Side-chain replacements in a nanobody against Gordonia holo-[acyl-carrier-protein] synthase

The nanobody covers a mostly helical surface of holo-[acyl-carrier-protein] synthase from Gordonia, where aromatic and aliphatic side chains lie among acidic residues and arginines, next to a loop. All structures and outcomes here are computed rather than measured, with each verdict on binding resting on an assessment of the predicted interface.

Target sequence: MRISVGCDLIDVADVAESIDTFGDRYLHRVYTEQEVAACEGSAFAERLAARFAAKEAVIKALGMVDVPTPLREIEVVSRAGVPSVVLSGGVARWADACGWSGSSVSLSHTGSQAMAVVMGFVRE

Starting nanobody sequence: EVQLVESGGGLVQAGGSLRLFCAASGFTFSSSLMAWLRQAPGKRREWVALIIHDGSAEYADSVKDRFTISRDNAKNTVSLQMNSLKPEDTAIYFCARYLHFIPLLWGQGTQVTVSS

The two are predicted to dock like this:
């Protein structure tokens, strides 16, 4: 088994601006309804930015550079405060073709930056 | 250098038309979401139109059916045809590049003034 790693760091202000400018158009294009609901409340932009970073980290770990990637197909779900990644559609098919048998994710943010690290577990 | 440069702004009377152009250099234009935004004096910046890599376009309700965004990937340009202009369309118009709706690059803006 090999490890495939991706990480991403993003300015929270960029996500906040996209929310302010595009509203639901941004939210519905990038996030699932469940992701948006999970982030509601304090630190909304920060938590969404961390999820955006997770989607980008997955893309890097899968080697999907310059491939049109529907970000809704990369969903960050949280159970008892523990995040995990669920893939669907074309992204799921790509991951299966790469031999991904599972993944792990960690999210972090401050008031100004958010990051995610994704590890894909790859069958040899 | 990576940049966006707007042109085509100016003075026009109400009911008139203008066409704005945005020229891009230093990056692959064809994979970007490109947008026009505007900012009137004392108001916050608002989006006007956007166009994605496949040529599909979306418009703010305030300009729908009057404005048309288009892109020319061979020339690395995006344009905004503005018809039936109203005084409330007076603003600085900005071209912007986005990836997954996150802003990457802004132009300097071009002034559009619509007189009554």
């Amino acid at each position: 088994m090999r490890i495939s790693v991706g990480c991403d760091l993003i300015d929270v202000a960029d996500v906040a601006e996209s929310i302010d400018t595009f509203g639901d158009r941004y939210l519905h294009r990038v996030y699932t309804e469940q992701e948006v609901a999970a982030c509601e409340g304090s630190a909304f932009a920060e938590r969404l930015a961390a999820r955006f970073a997770a989607k980008e980290a997955v893309i890097k770990a899968l080697g999907m550079v310059d491939v049109p990637t529907p970000l809704r197909e990369i969903e960050v779900v949280s159970r008892a405060g523990v995040p995990s990644v669920v893939l669907s559609g074309g992204v799921a098919r790509w991951a299966d073709a790469c031999g991904w048998s599972g993944s792990s994710v960690s999210l972090s943010h401050t008031g100004s930056q958010a990051m995610a690290v994704v590890m894909g577990f790859v069958r040899e | 250098e990576v940049q966006l440069v707007e042109s085509g702004g100016g003075l026009v009377q109400a009911g008139g038309s203008l066409r704005l152009f945005c020229a891009a250099s230093g990056f692959t234009f064809s994979s970007s979401l490109m947008a026009w935004l505007r900012q009137a004096p004392g108001k916050r910046r608002e989006w006007v139109a956007l166009i994605i890599h496949d040529g599909s376009a979306e418009y703010a309700d305030s300009v729908k059916d009057r404005f048309t965004i288009s892109r020319d990937n061979a020339k690395n340009t995006v344009s905004l045809q503005m018809n039936s202009l109203k005084p409330e369309d007076t603003a600085i118009y900005f071209c912007a590049r986005y990836l997954h709706f996150i802003p990457l690059l802004w132009g300097q803006g071009t002034q559009v003034t619509v007189s009554s």

Residues are numbered sequentially along each chain, not by an antibody scheme.

The first trial puts tryptophan in place of Phe101, a CDR3 residue that rests against target Phe22, Tyr26 and Arg29 and makes a backbone hydrogen bond to Ser18. The variant is a better predicted binder, and the replacement is kept. Tryptophan preserves these contacts and adds target Arg25 and Val30, so its larger ring probably fills the site more completely.

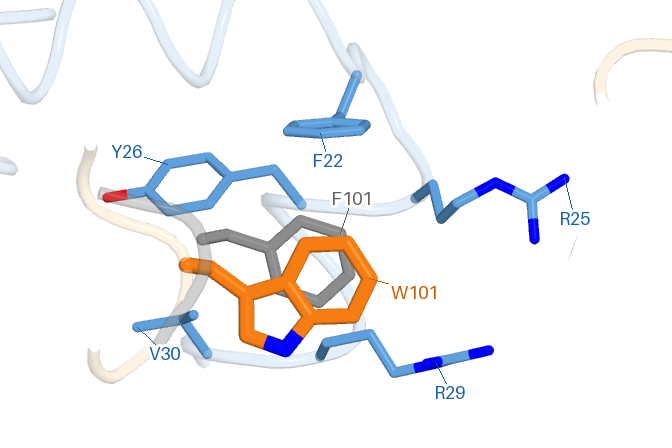
Tryptophan in place of Phe101 near target Phe22, Arg25, Tyr26, Arg29 and Val30, with the old side chain gray, the new one orange and target residues blue. Dashes in these pictures mark polar contacts in a single prediction; the discussion ignores those that don't recur across predictions.

Next come asparagine in place of Leu50 in CDR2 and phenylalanine in place of Tyr98 in CDR3. Both original residues lie against target Phe22. The pair makes a poorer predicted binder than the best design so far and is dropped. Phe98 holds its contact and framework Leu37 meets target Thr21, but Asn50 only grazes Phe22. Lost nonpolar cover is a plausible cause, though neither replacement is tested alone.

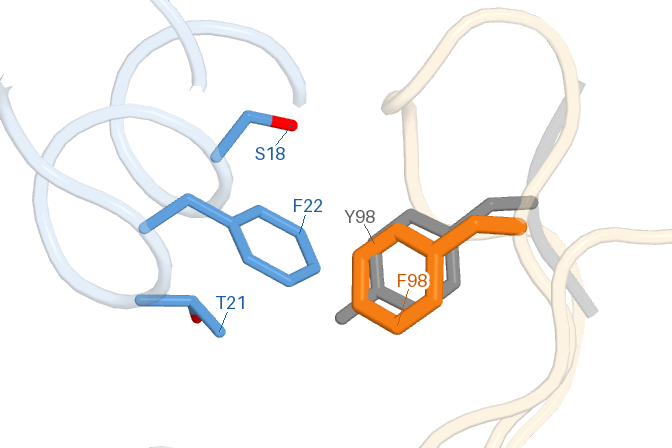
Phenylalanine in place of Tyr98, with target Ser18, Thr21 and Phe22.

Alanine in place of Trp101 removes the ring that spans the target patch from Phe22 to Val30. This design is a far poorer predicted binder and is discarded. It has no reliable modelled position on the target, which suggests that the ring anchors the interface.

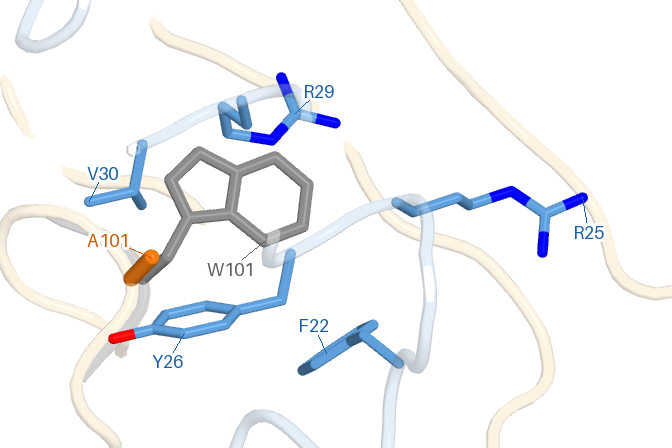
Alanine in place of Trp101, with target Phe22, Tyr26 and Arg29.

The fourth trial combines valine in place of Leu50, which contacts target Phe22, with isoleucine in place of Leu99, a CDR3 residue that brushes target Phe52. Predicted binding is about unchanged, and neither is adopted. Val50 still reaches Phe22, Ile99 has no lasting contact, and framework Arg45 regains a salt bridge to target Glu17 seen in the starting design. A smaller nonpolar residue seems adequate at position 50.

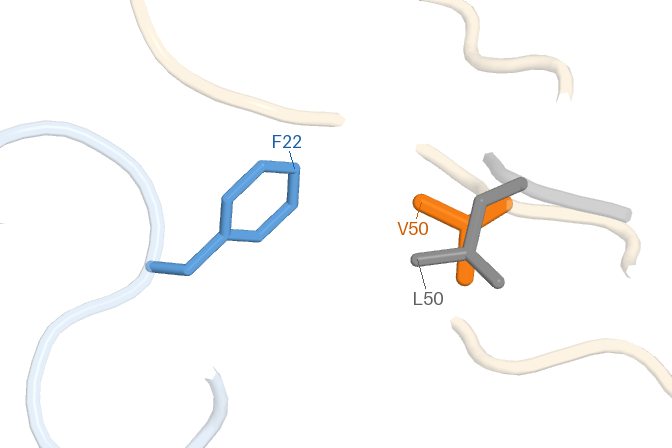
Valine in place of Leu50, beside target Phe22.

Aspartate in place of Trp101 brings a negative charge to where the ring meets target Arg25, Arg29 and their nonpolar neighbours. The result, a far poorer predicted binder, is rejected. No dependable binding arrangement emerges, and the nearby arginines apparently cannot compensate for lost packing and the cost of burying a carboxylate.

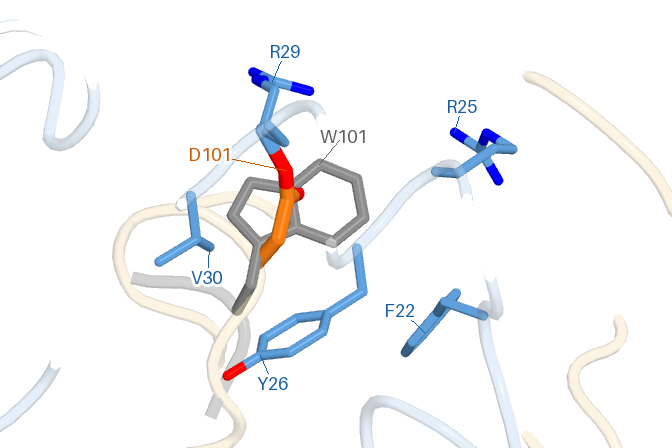
Aspartate in place of Trp101, with target Phe22, Arg25 and Arg29.

In CDR2, methionine in place of His53 changes the residue lying against target Pro68. The variant is neither a better nor a poorer predicted binder, so histidine stays. Methionine touches the same proline, suggesting that this contact does not require a ring, and binder Arg45 again pairs with target Glu17.

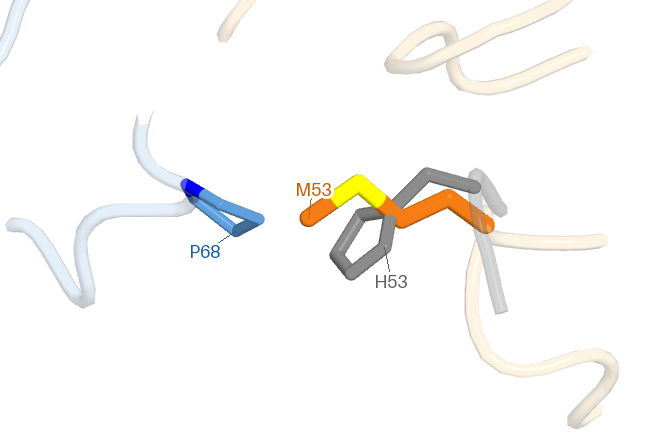
Methionine in place of His53, beside target Pro68.

The seventh trial tests tryptophan in place of Leu99, which has only glancing contact with target Phe52. It yields a better predicted binder, which becomes the best design so far. Trp99 merely skims target Glu56. The bridge from binder Arg45 to target Glu17 returns, but it also does so in neutral trials, so the contacts leave the gain unexplained.

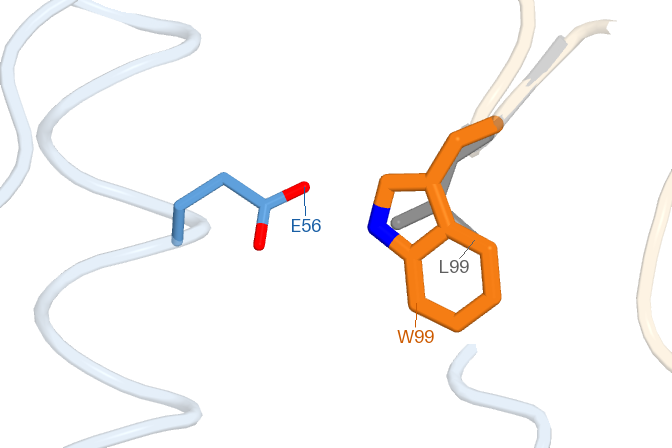
Tryptophan in place of Leu99, near target Glu56.

Aspartate in place of Glu58 in CDR2 is then paired with threonine in place of Ile102 in CDR3. Glu58 forms salt bridges with target Arg25 and Arg29, while Ile102 nestles among target Ile10, Asp14, Val15, Tyr26 and Phe52. The combination is a far poorer predicted binder and is set aside. Asp58 reaches only Arg25, and Thr102 only Phe52. Both side chains seem too short, although their shares of the loss are unknown.

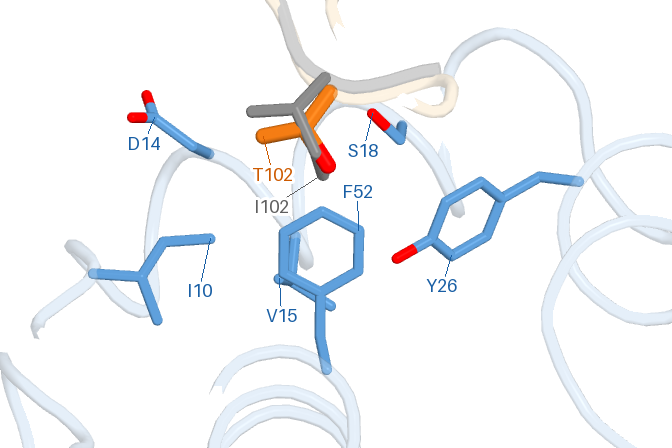
Threonine in place of Ile102, among target Ile10, Asp14, Val15, Tyr26 and Phe52.

Arginine in place of Glu58 reverses the charge that pairs with target Arg25 and Arg29. A far poorer predicted binder results, and glutamate remains. The variant cannot be placed on the target with confidence, probably because like charges now repel.

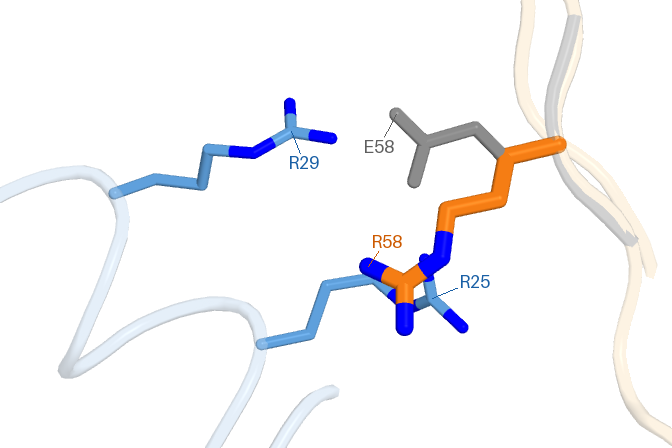
Arginine in place of Glu58, laid onto the earlier design's pose, with target Arg25 and Arg29.

The tenth trial has phenylalanine in place of Tyr98, next to target Phe22, and asparagine in place of Ile102, in the pocket lined by target Ile10, Val15 and Phe52. This is a poorer predicted binder and is not retained. Phe98 keeps its contact, while Asn102 touches Phe52 and hydrogen-bonds to target Ser18 and Tyr26. Those bonds may not repay the lost nonpolar packing, but a cost from Phe98 cannot be excluded.

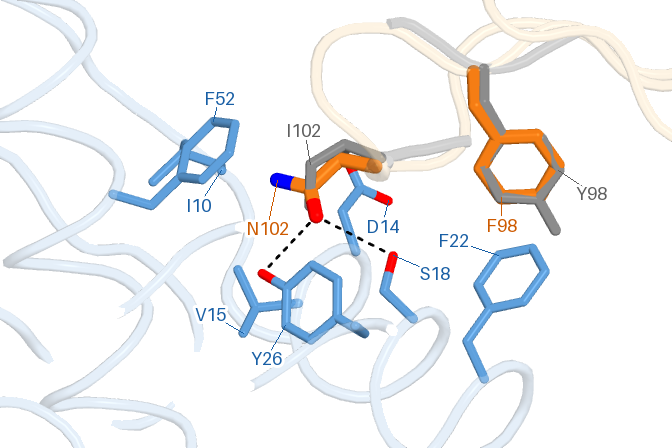
Asparagine in place of Ile102 and phenylalanine in place of Tyr98, with target Ser18, Phe22, Tyr26 and Phe52.

Tyrosine in place of His53 enlarges the ring that meets target Pro68. As a predicted binder, the variant is about level with the best design so far, which stands. Tyrosine makes the same contact as histidine and methionine, so the position appears tolerant.

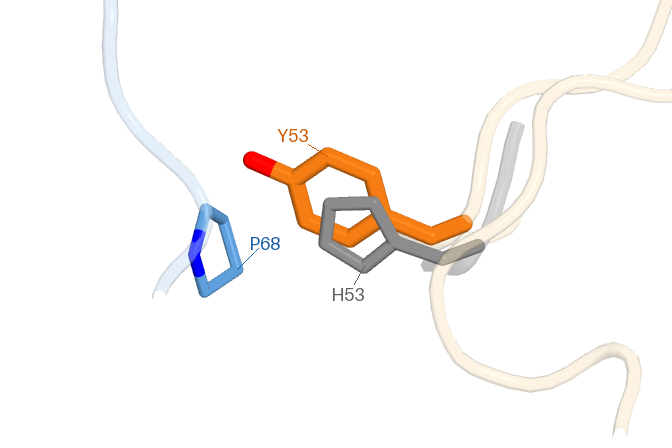
Tyrosine in place of His53, beside target Pro68.

Within CDR2, arginine in place of Leu50 comes together with aspartate in place of Tyr59. Leu50 covers target Phe22, and Tyr59 lightly touches target Arg25. The design is a far poorer predicted binder, and both replacements are dropped. No trustworthy pose is found. A charge against Phe22 may be responsible, consistent with the earlier asparagine and valine variants, but Asp59 could also contribute.

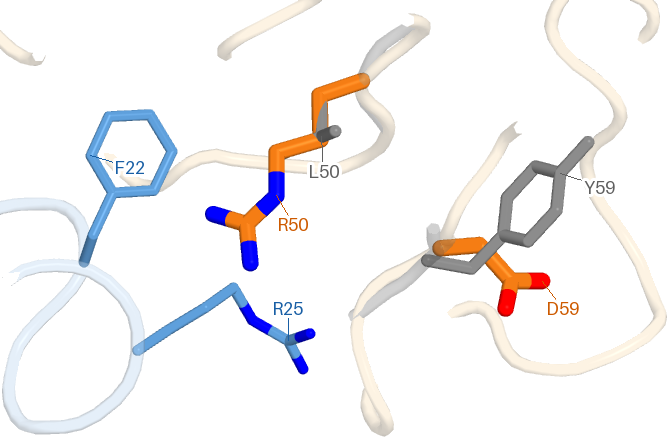
Arginine in place of Leu50 and aspartate in place of Tyr59, laid onto the earlier design's pose, with target Phe22 and Arg25.

The thirteenth trial introduces glutamate in place of Ile52, a CDR2 residue without a stable partner, and arginine in place of Pro103, which sits in CDR3 against target Asp14. Together they give a better predicted binder, and both are carried forward. Glu52 forms a salt bridge with target Arg29, as Arg103 does with target Glu17. Binder Ser31 and Trp99 gain contact with target Pro68 and Asp66, respectively, while Ile102 loses target Tyr26. Better charge matching is the likely reason, with neither replacement isolated.

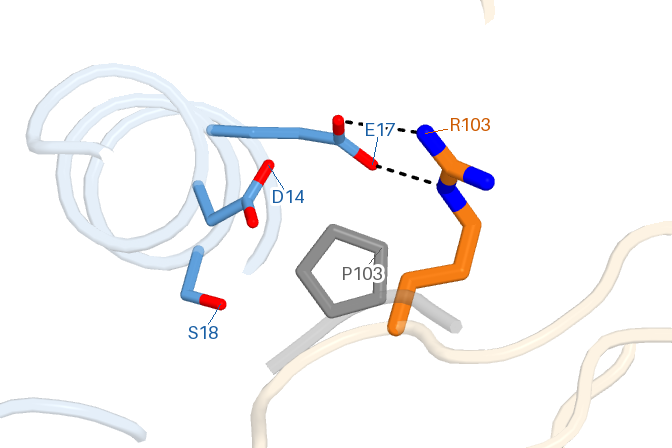
Arginine in place of Pro103, with target Asp14, Glu17 and Ser18.

Phenylalanine in place of Arg103 exchanges the partner of target Glu17 for an uncharged ring. The variant proves a far poorer predicted binder, so arginine stays. Phe103 leans on Glu17 and makes a backbone hydrogen bond to target Ser18. Binder Trp99 hydrogen-bonds to target Glu56 and Ile102 recovers target Tyr26, but the new contacts with Asp66 and Pro68 disappear. The lost salt bridge and loop contacts seem to outweigh these gains.

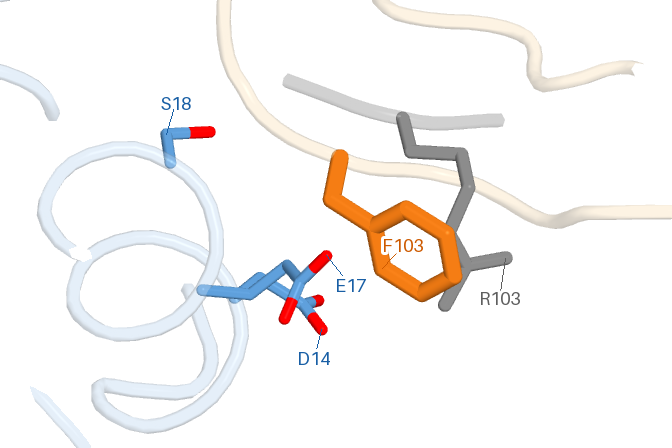
Phenylalanine in place of Arg103, with target Asp14, Glu17 and Ser18.

Methionine in place of Leu33 in CDR1 and lysine in place of Leu104 in CDR3 alter residues with no persistent target contact. The outcome is a better predicted binder, and both are kept. Met33 just reaches target Phe22, and Lys104 finds no steady partner. Elsewhere, binder Trp99 settles against target Val67 and Pro68, and binder His100 hydrogen-bonds to the backbone of target Thr69. The benefit may be indirect, through the seating of CDR3, and cannot be assigned to either replacement.

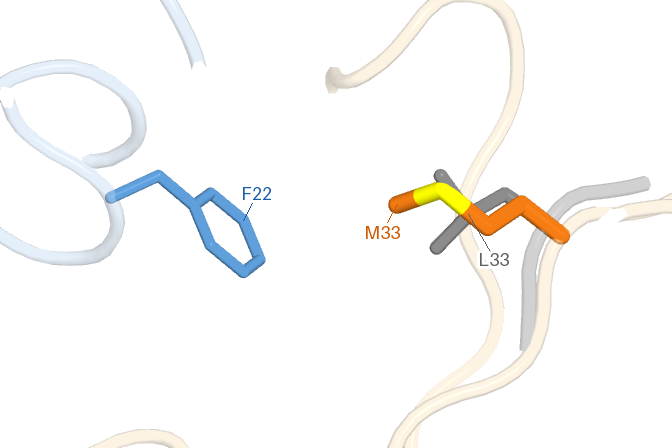
Methionine in place of Leu33, near target Phe22.

Tyrosine in place of Arg103 puts a polar aromatic group where the salt bridge to target Glu17 forms. This poorer predicted binder is not adopted. Tyr103 lies against target Phe52, binder Lys104 takes over the bridge, and Ile102 regains target Tyr26, but the loop contacts just gained by Trp99 and His100 are lost. The substitute bridge may explain why the loss is smaller than with phenylalanine.

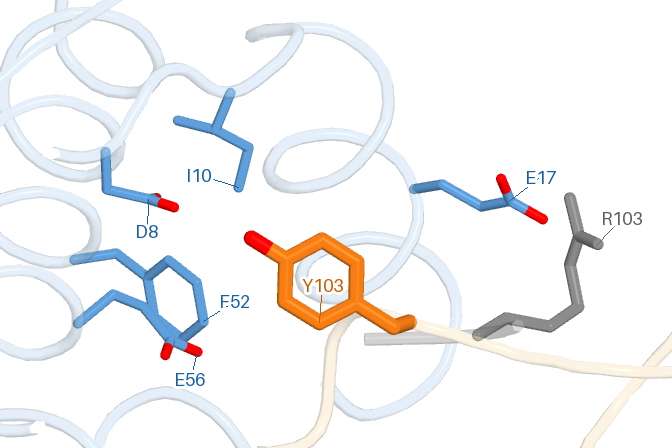
Tyrosine in place of Arg103, with target Ile10, Glu17, Phe52 and Glu56.

Glutamine in place of Glu58 is tried with valine in place of Trp101. Both original residues engage target Arg25 and Arg29, the first by charge and the second by packing. The variant is a far poorer predicted binder and is rejected. Gln58 offers only a hydrogen bond to Arg25, while Val101 loses that arginine but keeps the other contacts. Binder Thr28 gains target Asp66 and Trp99 bonds to target Glu56, but the CDR3 contacts with target Val67, Pro68 and Thr69 vanish. Lost charge pairing and reduced bulk may both matter.

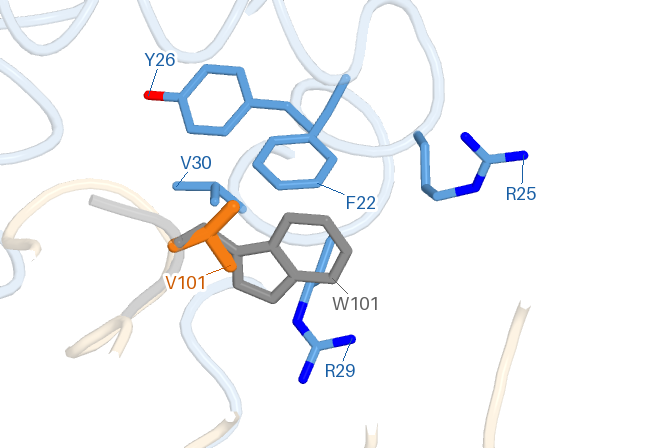
Valine in place of Trp101, with target Phe22, Arg25, Tyr26, Arg29 and Val30.

The best design overall comes from the fifteenth trial and carries Met33, Glu52, Trp99, Trp101, Arg103 and Lys104. It is a far better predicted binder than the starting nanobody, and its interface is modelled with confidence.

Final nanobody sequence: EVQLVESGGGLVQAGGSLRLFCAASGFTFSSSMMAWLRQAPGKRREWVALIEHDGSAEYADSVKDRFTISRDNAKNTVSLQMNSLKPEDTAIYFCARYWHWIRKLWGQGTQVTVSS

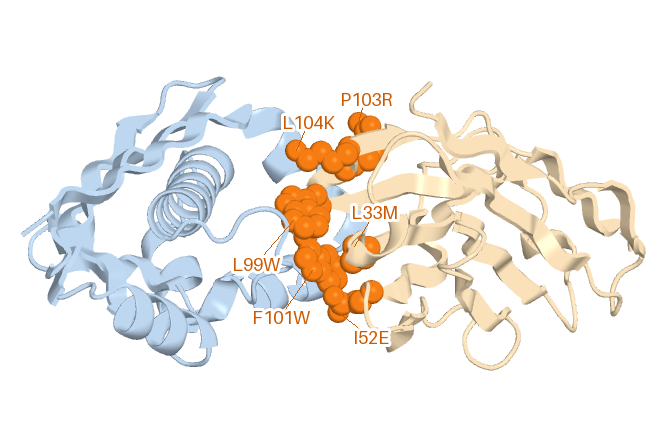
The final complex, with the target pale blue, the binder pale orange and the side chains that differ from the start as orange spheres.

Against this target, the predictions favor a nonpolar core flanked by matched charges. The core calls for a large aromatic residue at binder position 101, best tryptophan among those tried, and apparently isoleucine at 102 and an aliphatic residue at 50, which joins binder Trp47 and Tyr98 around target Phe22. At the flanks, the favored design sets glutamate at 58 against target Arg25 and Arg29, glutamate at 52 against Arg29, and arginine at 103 against target Glu17. Binder Trp99 and His100 extend the interface to the target loop from Asp66 to Thr69, while position 53 accepts varied side chains. The predictions disfavor small or acidic residues at 101, positive charge at 58 and aromatic residues at 103. On the weaker evidence of paired replacements, they also disfavor shortening or neutralizing Glu58 and placing polar residues at 50 or 102.